# Sequence changes in an antibody Fv modelled against an RNA-binding protein

The target is an RNA-binding protein from Actinomycetota, possibly a single domain of it: MTRRRAPRPAAEAFRVARDRVAPKTGLAAVQAAWSEALGERLAAVAKPVSERAGTLTVECVDGVWAQELDLMQEQLLGRLREELGERAPQALKFRVGRGA

Starting Fv (heavy chain H:, light chain L:, each numbered sequentially): VH: DVQLQESGPSLVKPSQTLSLTCSVTGDSITSGLWSWIRKFPGNRLEYMGFVNSLGGAYYNPSLKSRISITRDTSKNQYYLDLNSVTTEDTATYYCANYPPEYWGQGTLVTVSA VL: DIVLTQSPATLSVTPGNSVSLSCRASQSIERNLHWYQQKSHESPRLLIKYATNSLSGIPSRFSGSGSGTDFTLSINSVETEDFGMYFCQQSDDLPVTFGGGTKLEIK

Backbone model:
Amino acid sequence: MTRRRAPRPAAEAFRVARDRVAPKTGLAAVQAAWSEALGERLAAVAKPVSERAGTLTVECVDGVWAQELDLMQEQLLGRLREELGERAPQALKFRVGRGA
Amino acid sequence: DVQLQESGPSLVKPSQTLSLTCSVTGDSITSGLWSWIRKFPGNRLEYMGFVNSLGGAYYNPSLKSRISITRDTSKNQYYLDLNSVTTEDTATYYCANYPPEYWGQGTLVTVSA
Amino acid sequence: DIVLTQSPATLSVTPGNSVSLSCRASQSIERNLHWYQQKSHESPRLLIKYATNSLSGIPSRFSGSGSGTDFTLSINSVETEDFGMYFCQQSDDLPVTFGGGTKLEIK
């Protein structure tokens, strides 16, 4: 006997429906987890902008931050893996933002 | 709040290694980027490099074969080693964070026989 | 290497007047340009980061503008404490480079 009469708040019903949607593209999942995976300091100077074939492109505010994040690539990939599991990117590519 | 202070010799002989220490208080060097910058006679500034929170370093290519930037997190200090100095390395040396908002007082290092 | 050309080399001004200091990059650096003040016997002081963003504690008479290759530091109503050297610095591409400076002096 299936019963669906428990009224849920609209917000809770929306969250349940959202959570049951098929896995999103790699980019959308990474963007949602970005600040939690990298922390506020790094998220303030870098943002994920595209994903292709397992490589996430990240735009940095300047060349110094692009160099810094490249030096940290293995650590950043590890943090993303902790947040996203199999949806995490396999590689990161850093560049300076040109249209921000 | 954040304070940086350079220490080390003020006179170094040509061909020796210039070694400086930056002592940091008010922030941990395990967070952020930590720079060395020098100012030559005549007001020319040169960004020498940085060490990051993981001990990785970036070096200005003009100095790459001669420069090393390292750190000791237990002392909250980071270091500059510049090998094989010449009189052209005479400058005021500054440590700073990145972006360089907080600077040390600067230390003049003279390279002279 | 990106060359930053500051002009003029020396700028003489009467206190109370306004001035503009120029920094020109040899290629586009977007807004990755920063301005410093250095007075005699002091360390450089960051005034403006990323072309336009003032640091906390910097007097409102200092402002930055520009993007691409042409950048300006403006000082509205210069005060006697403003005299000294001003440097621009780019962080768009490595190596990081500085301009040659503009000396602001009393007329």

All structures, and all gains or losses in binding, are computed estimates rather than measurements.

## Heavy-chain loops and CDR-L3 along the target helix

The first variant applies H:L54G/H:Y58K/L:L94D to the starting design, which serves as the initial reference. H:L54 rests against target M72 and Q75, H:Y58 against Q67, and L:L94 against V64 and Q67 (target residues carry no prefix). The triple substitution greatly reduces predicted affinity. No reliable binding mode emerges, and the reference is unchanged. Lost packing along the helix is a plausible cause, but the three effects cannot be separated.

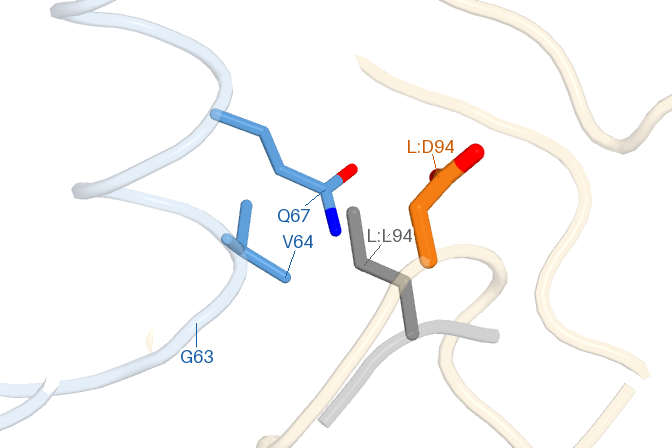
L:L94D is shown with the old side chain in gray, the new one in orange, and target G63, V64 and Q67 in blue. These views use one predicted model apiece and draw its polar contacts as dashes; the discussion ignores those that don't recur across predictions.

H:S31Y/H:L33Y/L:L94D combines the same light-chain change with two in CDR-H1, where H:S31 hydrogen-bonds to R41 and H:L33 lies against W65 and E68. With these changes, the Fv is predicted to be a much looser partner than the reference. It cannot be placed on the target with confidence. The tyrosines may crowd the interface, and the aspartate may be a poor neighbour for nonpolar V64.

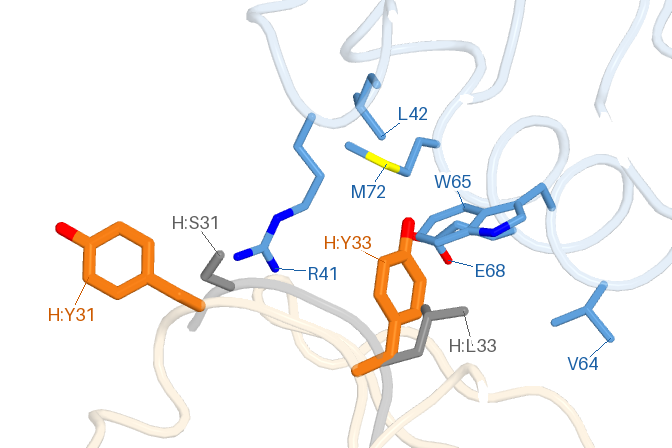
H:L33Y and H:S31Y are laid onto the reference pose, with target R41, L42, V64, W65, E68 and M72.

H:A57T alters a CDR-H2 alanine that only grazes L71. Computed binding goes up sharply, and this variant becomes the reference. The threonine also only grazes L71, so the contacts do not explain the gain. Its β-branched side chain might steady the backbone next to H:Y58, although this is conjecture.

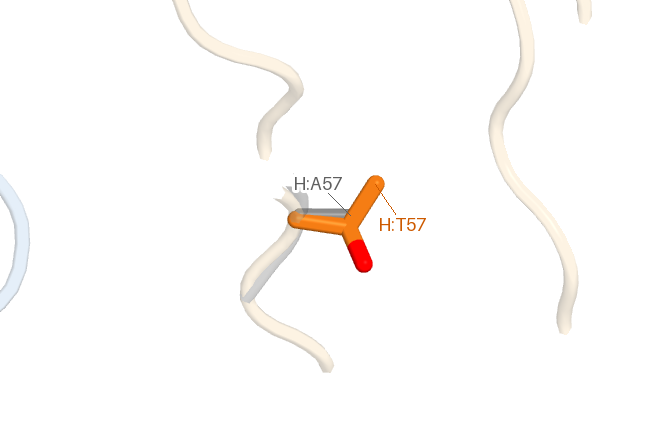
H:A57T is shown with no target residue near enough to be drawn.

In H:L54G/H:Y98N/L:V96P, the leucine that meets M72 and Q75 is again removed. H:Y98 hydrogen-bonds to D62 and contacts V64 and W65, while L:V96 lightly touches V64. Predicted affinity after these changes stands far below that of the reference. The variant has no dependable pose. Shrinking two contact residues probably removes useful surface, and the proline may also distort CDR-L3.

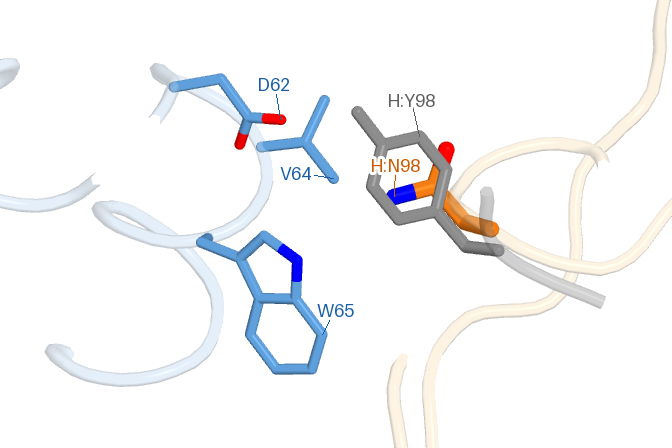
H:Y98N is shown with target D62, V64 and W65.

## CDR-H1 and the edges of the interface

H:L33M/H:L54N/L:E30S replaces the leucine on W65 and E68, the leucine on M72 and Q75, and a CDR-L1 glutamate. That glutamate lies against R98, forms a salt bridge with it and hydrogen-bonds to the G99 backbone. The combined change helps predicted binding and is carried forward, with H:A57T, as the new reference.

H:M33 keeps the leucine's contacts and also reaches V64. H:N54 only brushes L71, M72 and Q75, and L:S30 makes no lasting contact. Elsewhere, the hydrogen bonds from H:S31 to R41 and from H:Y98 to D62 disappear, as does the packing of H:F50 against Q67. The flexible methionine may fit the nonpolar V64/W65 surface well enough to offset these losses, since exposed polar interactions compete with water and often contribute little. No variant isolates any of the three changes, however, so none can be given the credit.

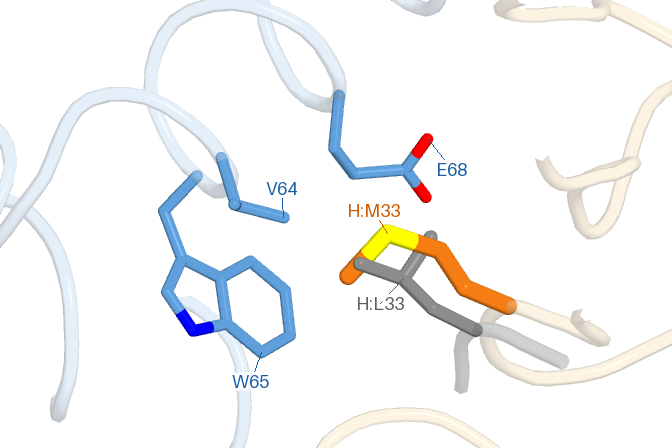
H:L33M is shown with target V64, W65 and E68.

## The surface around target Q67

H:Y58K exchanges the tyrosine lying against Q67 for lysine. This substitution strongly reduces modelled affinity. The lysine hydrogen-bonds to Q67 and contacts L71, but the original packing against Q67 is gone. A broad, rigid ring appears to be worth more here than a hydrogen bond from a flexible, charged side chain that is costly to immobilize and desolvate.

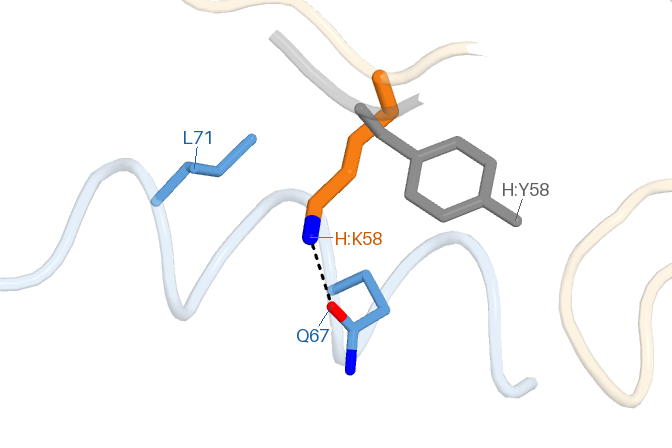
H:Y58K is shown with target Q67 and L71.

H:G32F/H:Y58K/L:L94W joins that lysine to changes at H:G32, which marginally contacts R41 and E68, and at L:L94, which covers V64 and Q67. If these are engineered into the reference, the target is expected to find it a far looser partner. H:F32 sits against R41, L42 and W65, H:K58 hydrogen-bonds to Q67 and contacts Q67 and L71, and L:W94 still meets V64 and Q67. The added contacts therefore fail to rescue a design carrying H:Y58K, and the individual effects of the two aromatic residues remain unknown.

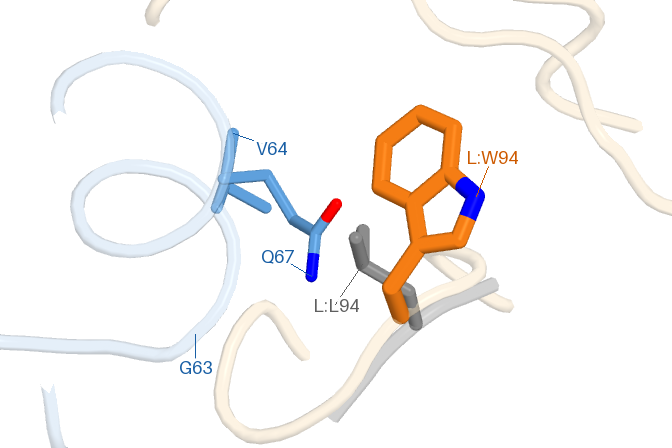
L:L94W is shown with target G63, V64 and Q67.

## CDR-H3 and the light chain near target V61 to W65

H:P99I replaces a CDR-H3 proline that makes only glancing contact with W65. Predicted binding goes down steeply. The isoleucine has no stable contact with the target, although hydrogen bonds appear from H:S31 to R41, H:N54 to Q75 and H:Y98 to D62. The contacts do not account for the loss. Proline restricts the backbone, so its value may lie in holding the loop in shape.

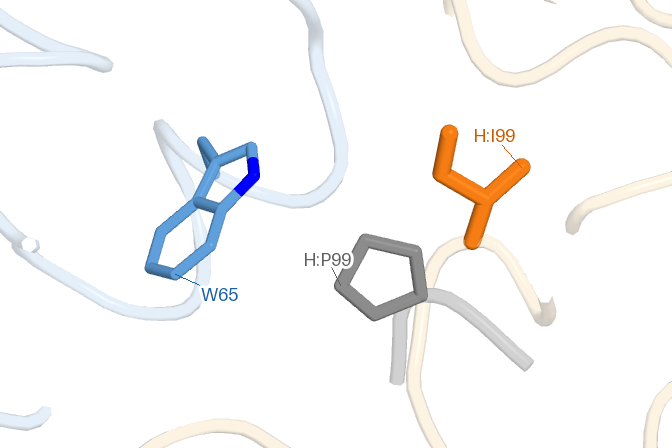
H:P99I is shown with target W65.

H:S53Q/H:Y98S/L:D92V involves three loops. H:S53 skims M72 and Q75, H:Y98 rests on V64, and L:D92 shares a backbone-to-backbone hydrogen bond with G63. Computed affinity falls far below that of the reference, and no trustworthy complex is obtained. Loss of the H:Y98 ring is one possible cause. Valine could in principle keep the backbone bond at L:92, but it might favor a different loop conformation.

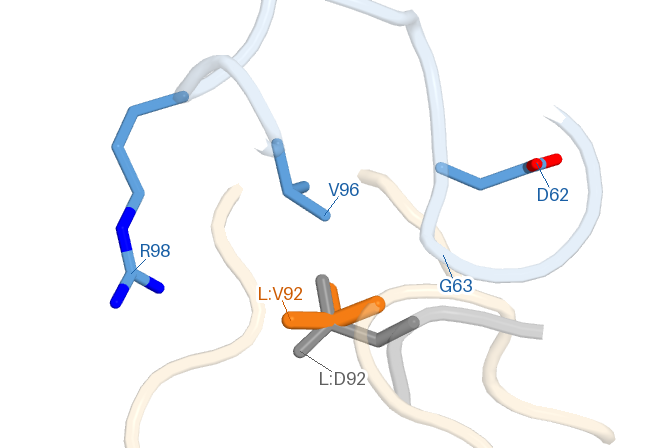
L:D92V is shown with target D62, G63, V96 and R98.

L:Y50N changes the CDR-L2 tyrosine that lies against V61 and hydrogen-bonds to D62. The change badly hurts predicted binding, leaving no well-defined pose. Asparagine can also donate a hydrogen bond, but it is probably too short to reach D62 in the same way, and it has no ring to cover V61.

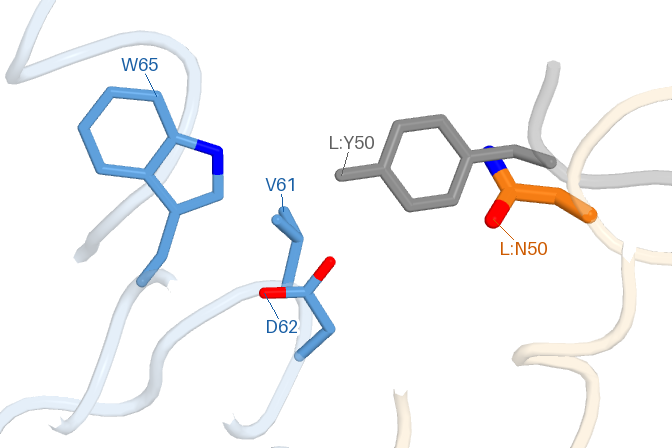
L:Y50N is shown with target V61, D62 and W65.

## Positions surrounding target V64 and E68

H:S53F/H:Y58I/L:L94E alters the serine at the fringe of M72 and Q75, the tyrosine on Q67, and the leucine on V64 and Q67. Together the substitutions greatly reduce predicted affinity, and the Fv shifts on the target. H:F53 meets L42, W65 and M72, whereas H:I58 only grazes E68. L:E94 contacts V64, Q67 and E68, bringing its negative charge close to that of E68.

In the shifted pose, R41 gains a salt bridge with H:D27 and a backbone hydrogen bond with H:S31. H:F50 trades L71 for V64, H:M33 leaves V64, and H:N52 loses its packing against E68. Charge repulsion and loss of the H:Y58 ring may outweigh the new interactions.

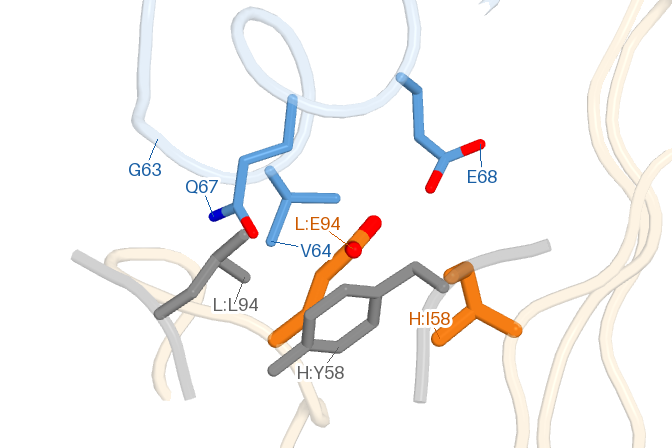
L:L94E and H:Y58I are shown with target G63, V64, Q67 and E68.

L:L94D now appears alone, replacing the leucine that covers V64 and Q67. With this change the Fv is expected to be a much looser partner. The aspartate holds no steady contact, probably because a short, charged side chain prefers water to the surface of V64. This change could have contributed to the losses in the first two variants, although they had a different background.

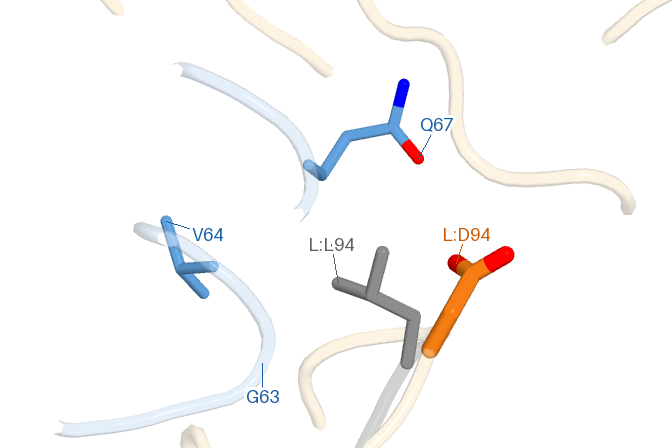
L:L94D is shown with target G63, V64 and Q67.

H:Y98K puts lysine in place of the tyrosine resting on V64. Modelled binding drops sharply, and the pose becomes uncertain. Although acidic D62 is nearby, a positive charge apparently cannot substitute for the ring. This reading also fits the combined variants that placed asparagine or serine here.

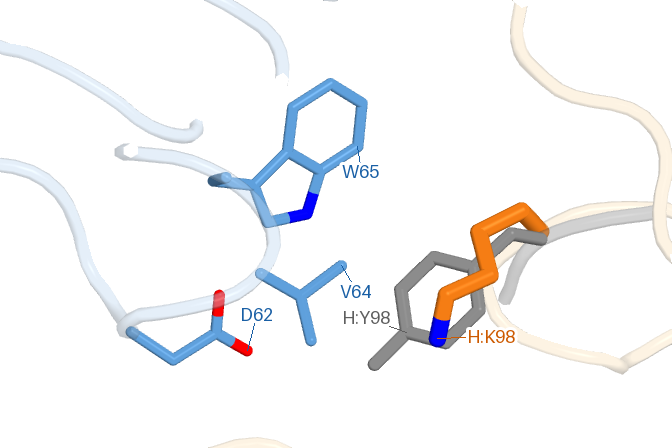
H:Y98K is shown with target D62, V64 and W65.

H:G32Q adds a side chain to the glycine that skims R41 and E68. Predicted affinity stands below that of the reference. The glutamine makes only faint contact with R41, so it may cost the loop some of glycine's backbone freedom while offering little in return.

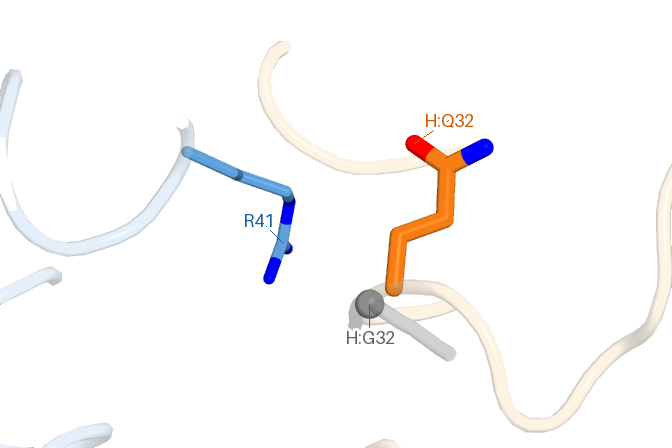
H:G32Q is shown with target R41.

L:L94Y introduces an aromatic ring where leucine meets V64 and Q67. The change severely hurts computed binding, and no convincing pose is found. Tyrosine may have the wrong shape or polarity for this site. Size alone is an incomplete explanation, because tryptophan kept both contacts in an earlier combination, although that variant also fared poorly.

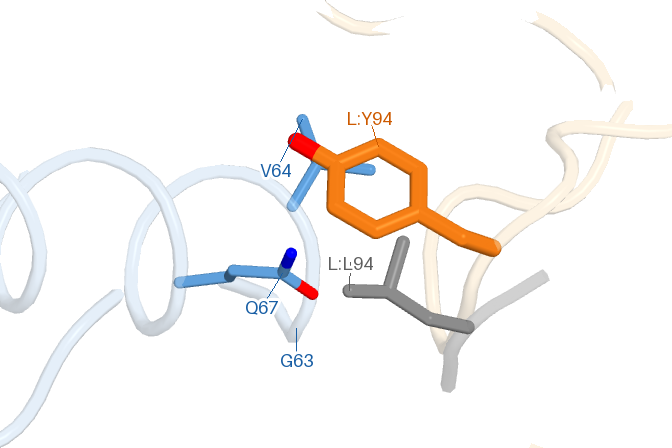
L:L94Y is shown with target G63, V64 and Q67.

H:M33I/H:F50Y/H:S53D changes the methionine spanning V64, W65 and E68, the phenylalanine against E68 and L71, and the serine near M72 and Q75. The triple substitution greatly reduces predicted affinity and yields no reliable binding mode. Isoleucine's shorter reach, an added hydroxyl at a packed site and a new negative charge in the region of E68 could each contribute.

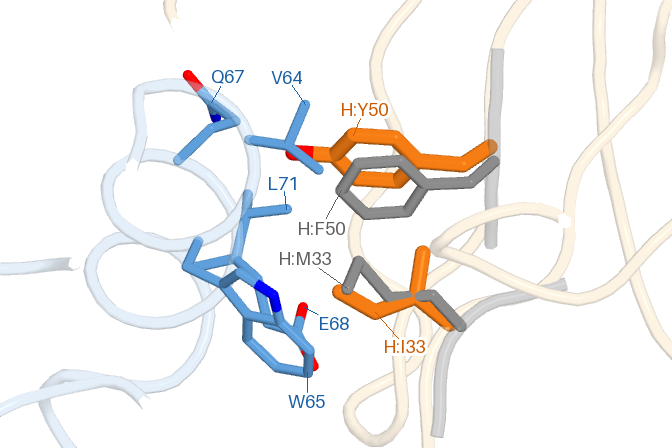
H:M33I and H:F50Y are laid onto the reference pose, with target V64, W65, Q67, E68 and L71.

## The interface as a whole

The best design carries H:L33M/H:L54N/H:A57T/L:E30S and is predicted to bind far better than the starting Fv, with a confidently modelled interface.

Its sequence is: VH: DVQLQESGPSLVKPSQTLSLTCSVTGDSITSGMWSWIRKFPGNRLEYMGFVNSNGGTYYNPSLKSRISITRDTSKNQYYLDLNSVTTEDTATYYCANYPPEYWGQGTLVTVSA VL: DIVLTQSPATLSVTPGNSVSLSCRASQSISRNLHWYQQKSHESPRLLIKYATNSLSGIPSRFSGSGSGTDFTLSINSVETEDFGMYFCQQSDDLPVTFGGGTKLEIK

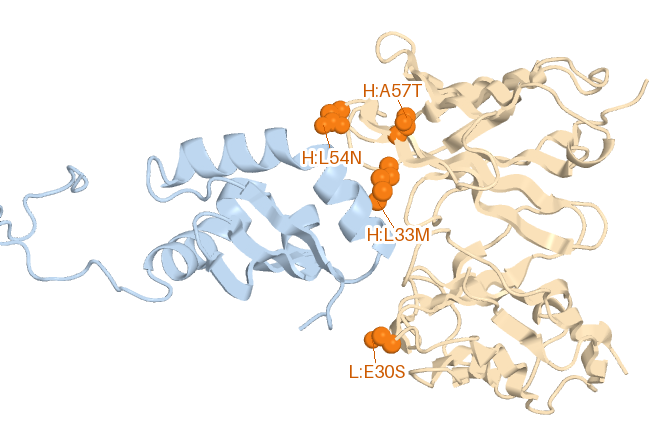
The whole complex is shown with the target in pale blue, the binder in pale orange, and the side chains of H:L33M/H:L54N/H:A57T/L:E30S as orange spheres.

The predictions favor a binder that meets target V61 to G63 with hydrogen bonds and covers the adjoining helix with nonpolar and aromatic side chains. In the light chain, L:Y50 and L:S91 bond to D62, L:N32 bonds to the V61 backbone, and the backbones of L:S91 and L:D92 pair with that of G63. On the helix, H:M33, H:Y98 and L:L94 surround V64, H:Y58 and L:L94 cover Q67, H:F50 meets E68 and L71, and H:N52 hydrogen-bonds to E68.

Single changes give the clearest support for tyrosine at H:58, H:98 and L:50 and for leucine at L:94. They also favor threonine at H:57, proline at H:99 and glycine at H:32, although these residues hardly touch the target. Methionine at H:33 and small polar residues at H:54 and L:30 are supported only as a set.

The predictions disfavor lysine at H:58 or H:98, asparagine at L:50, and aspartate or tyrosine at L:94, where glutamate is also suspect. They tolerate the loss of the outlying polar contacts with R41 and R98 in the retained combination, and they do not reward new hydrogen bonds that come at the expense of the H:58 ring or the H:99 proline.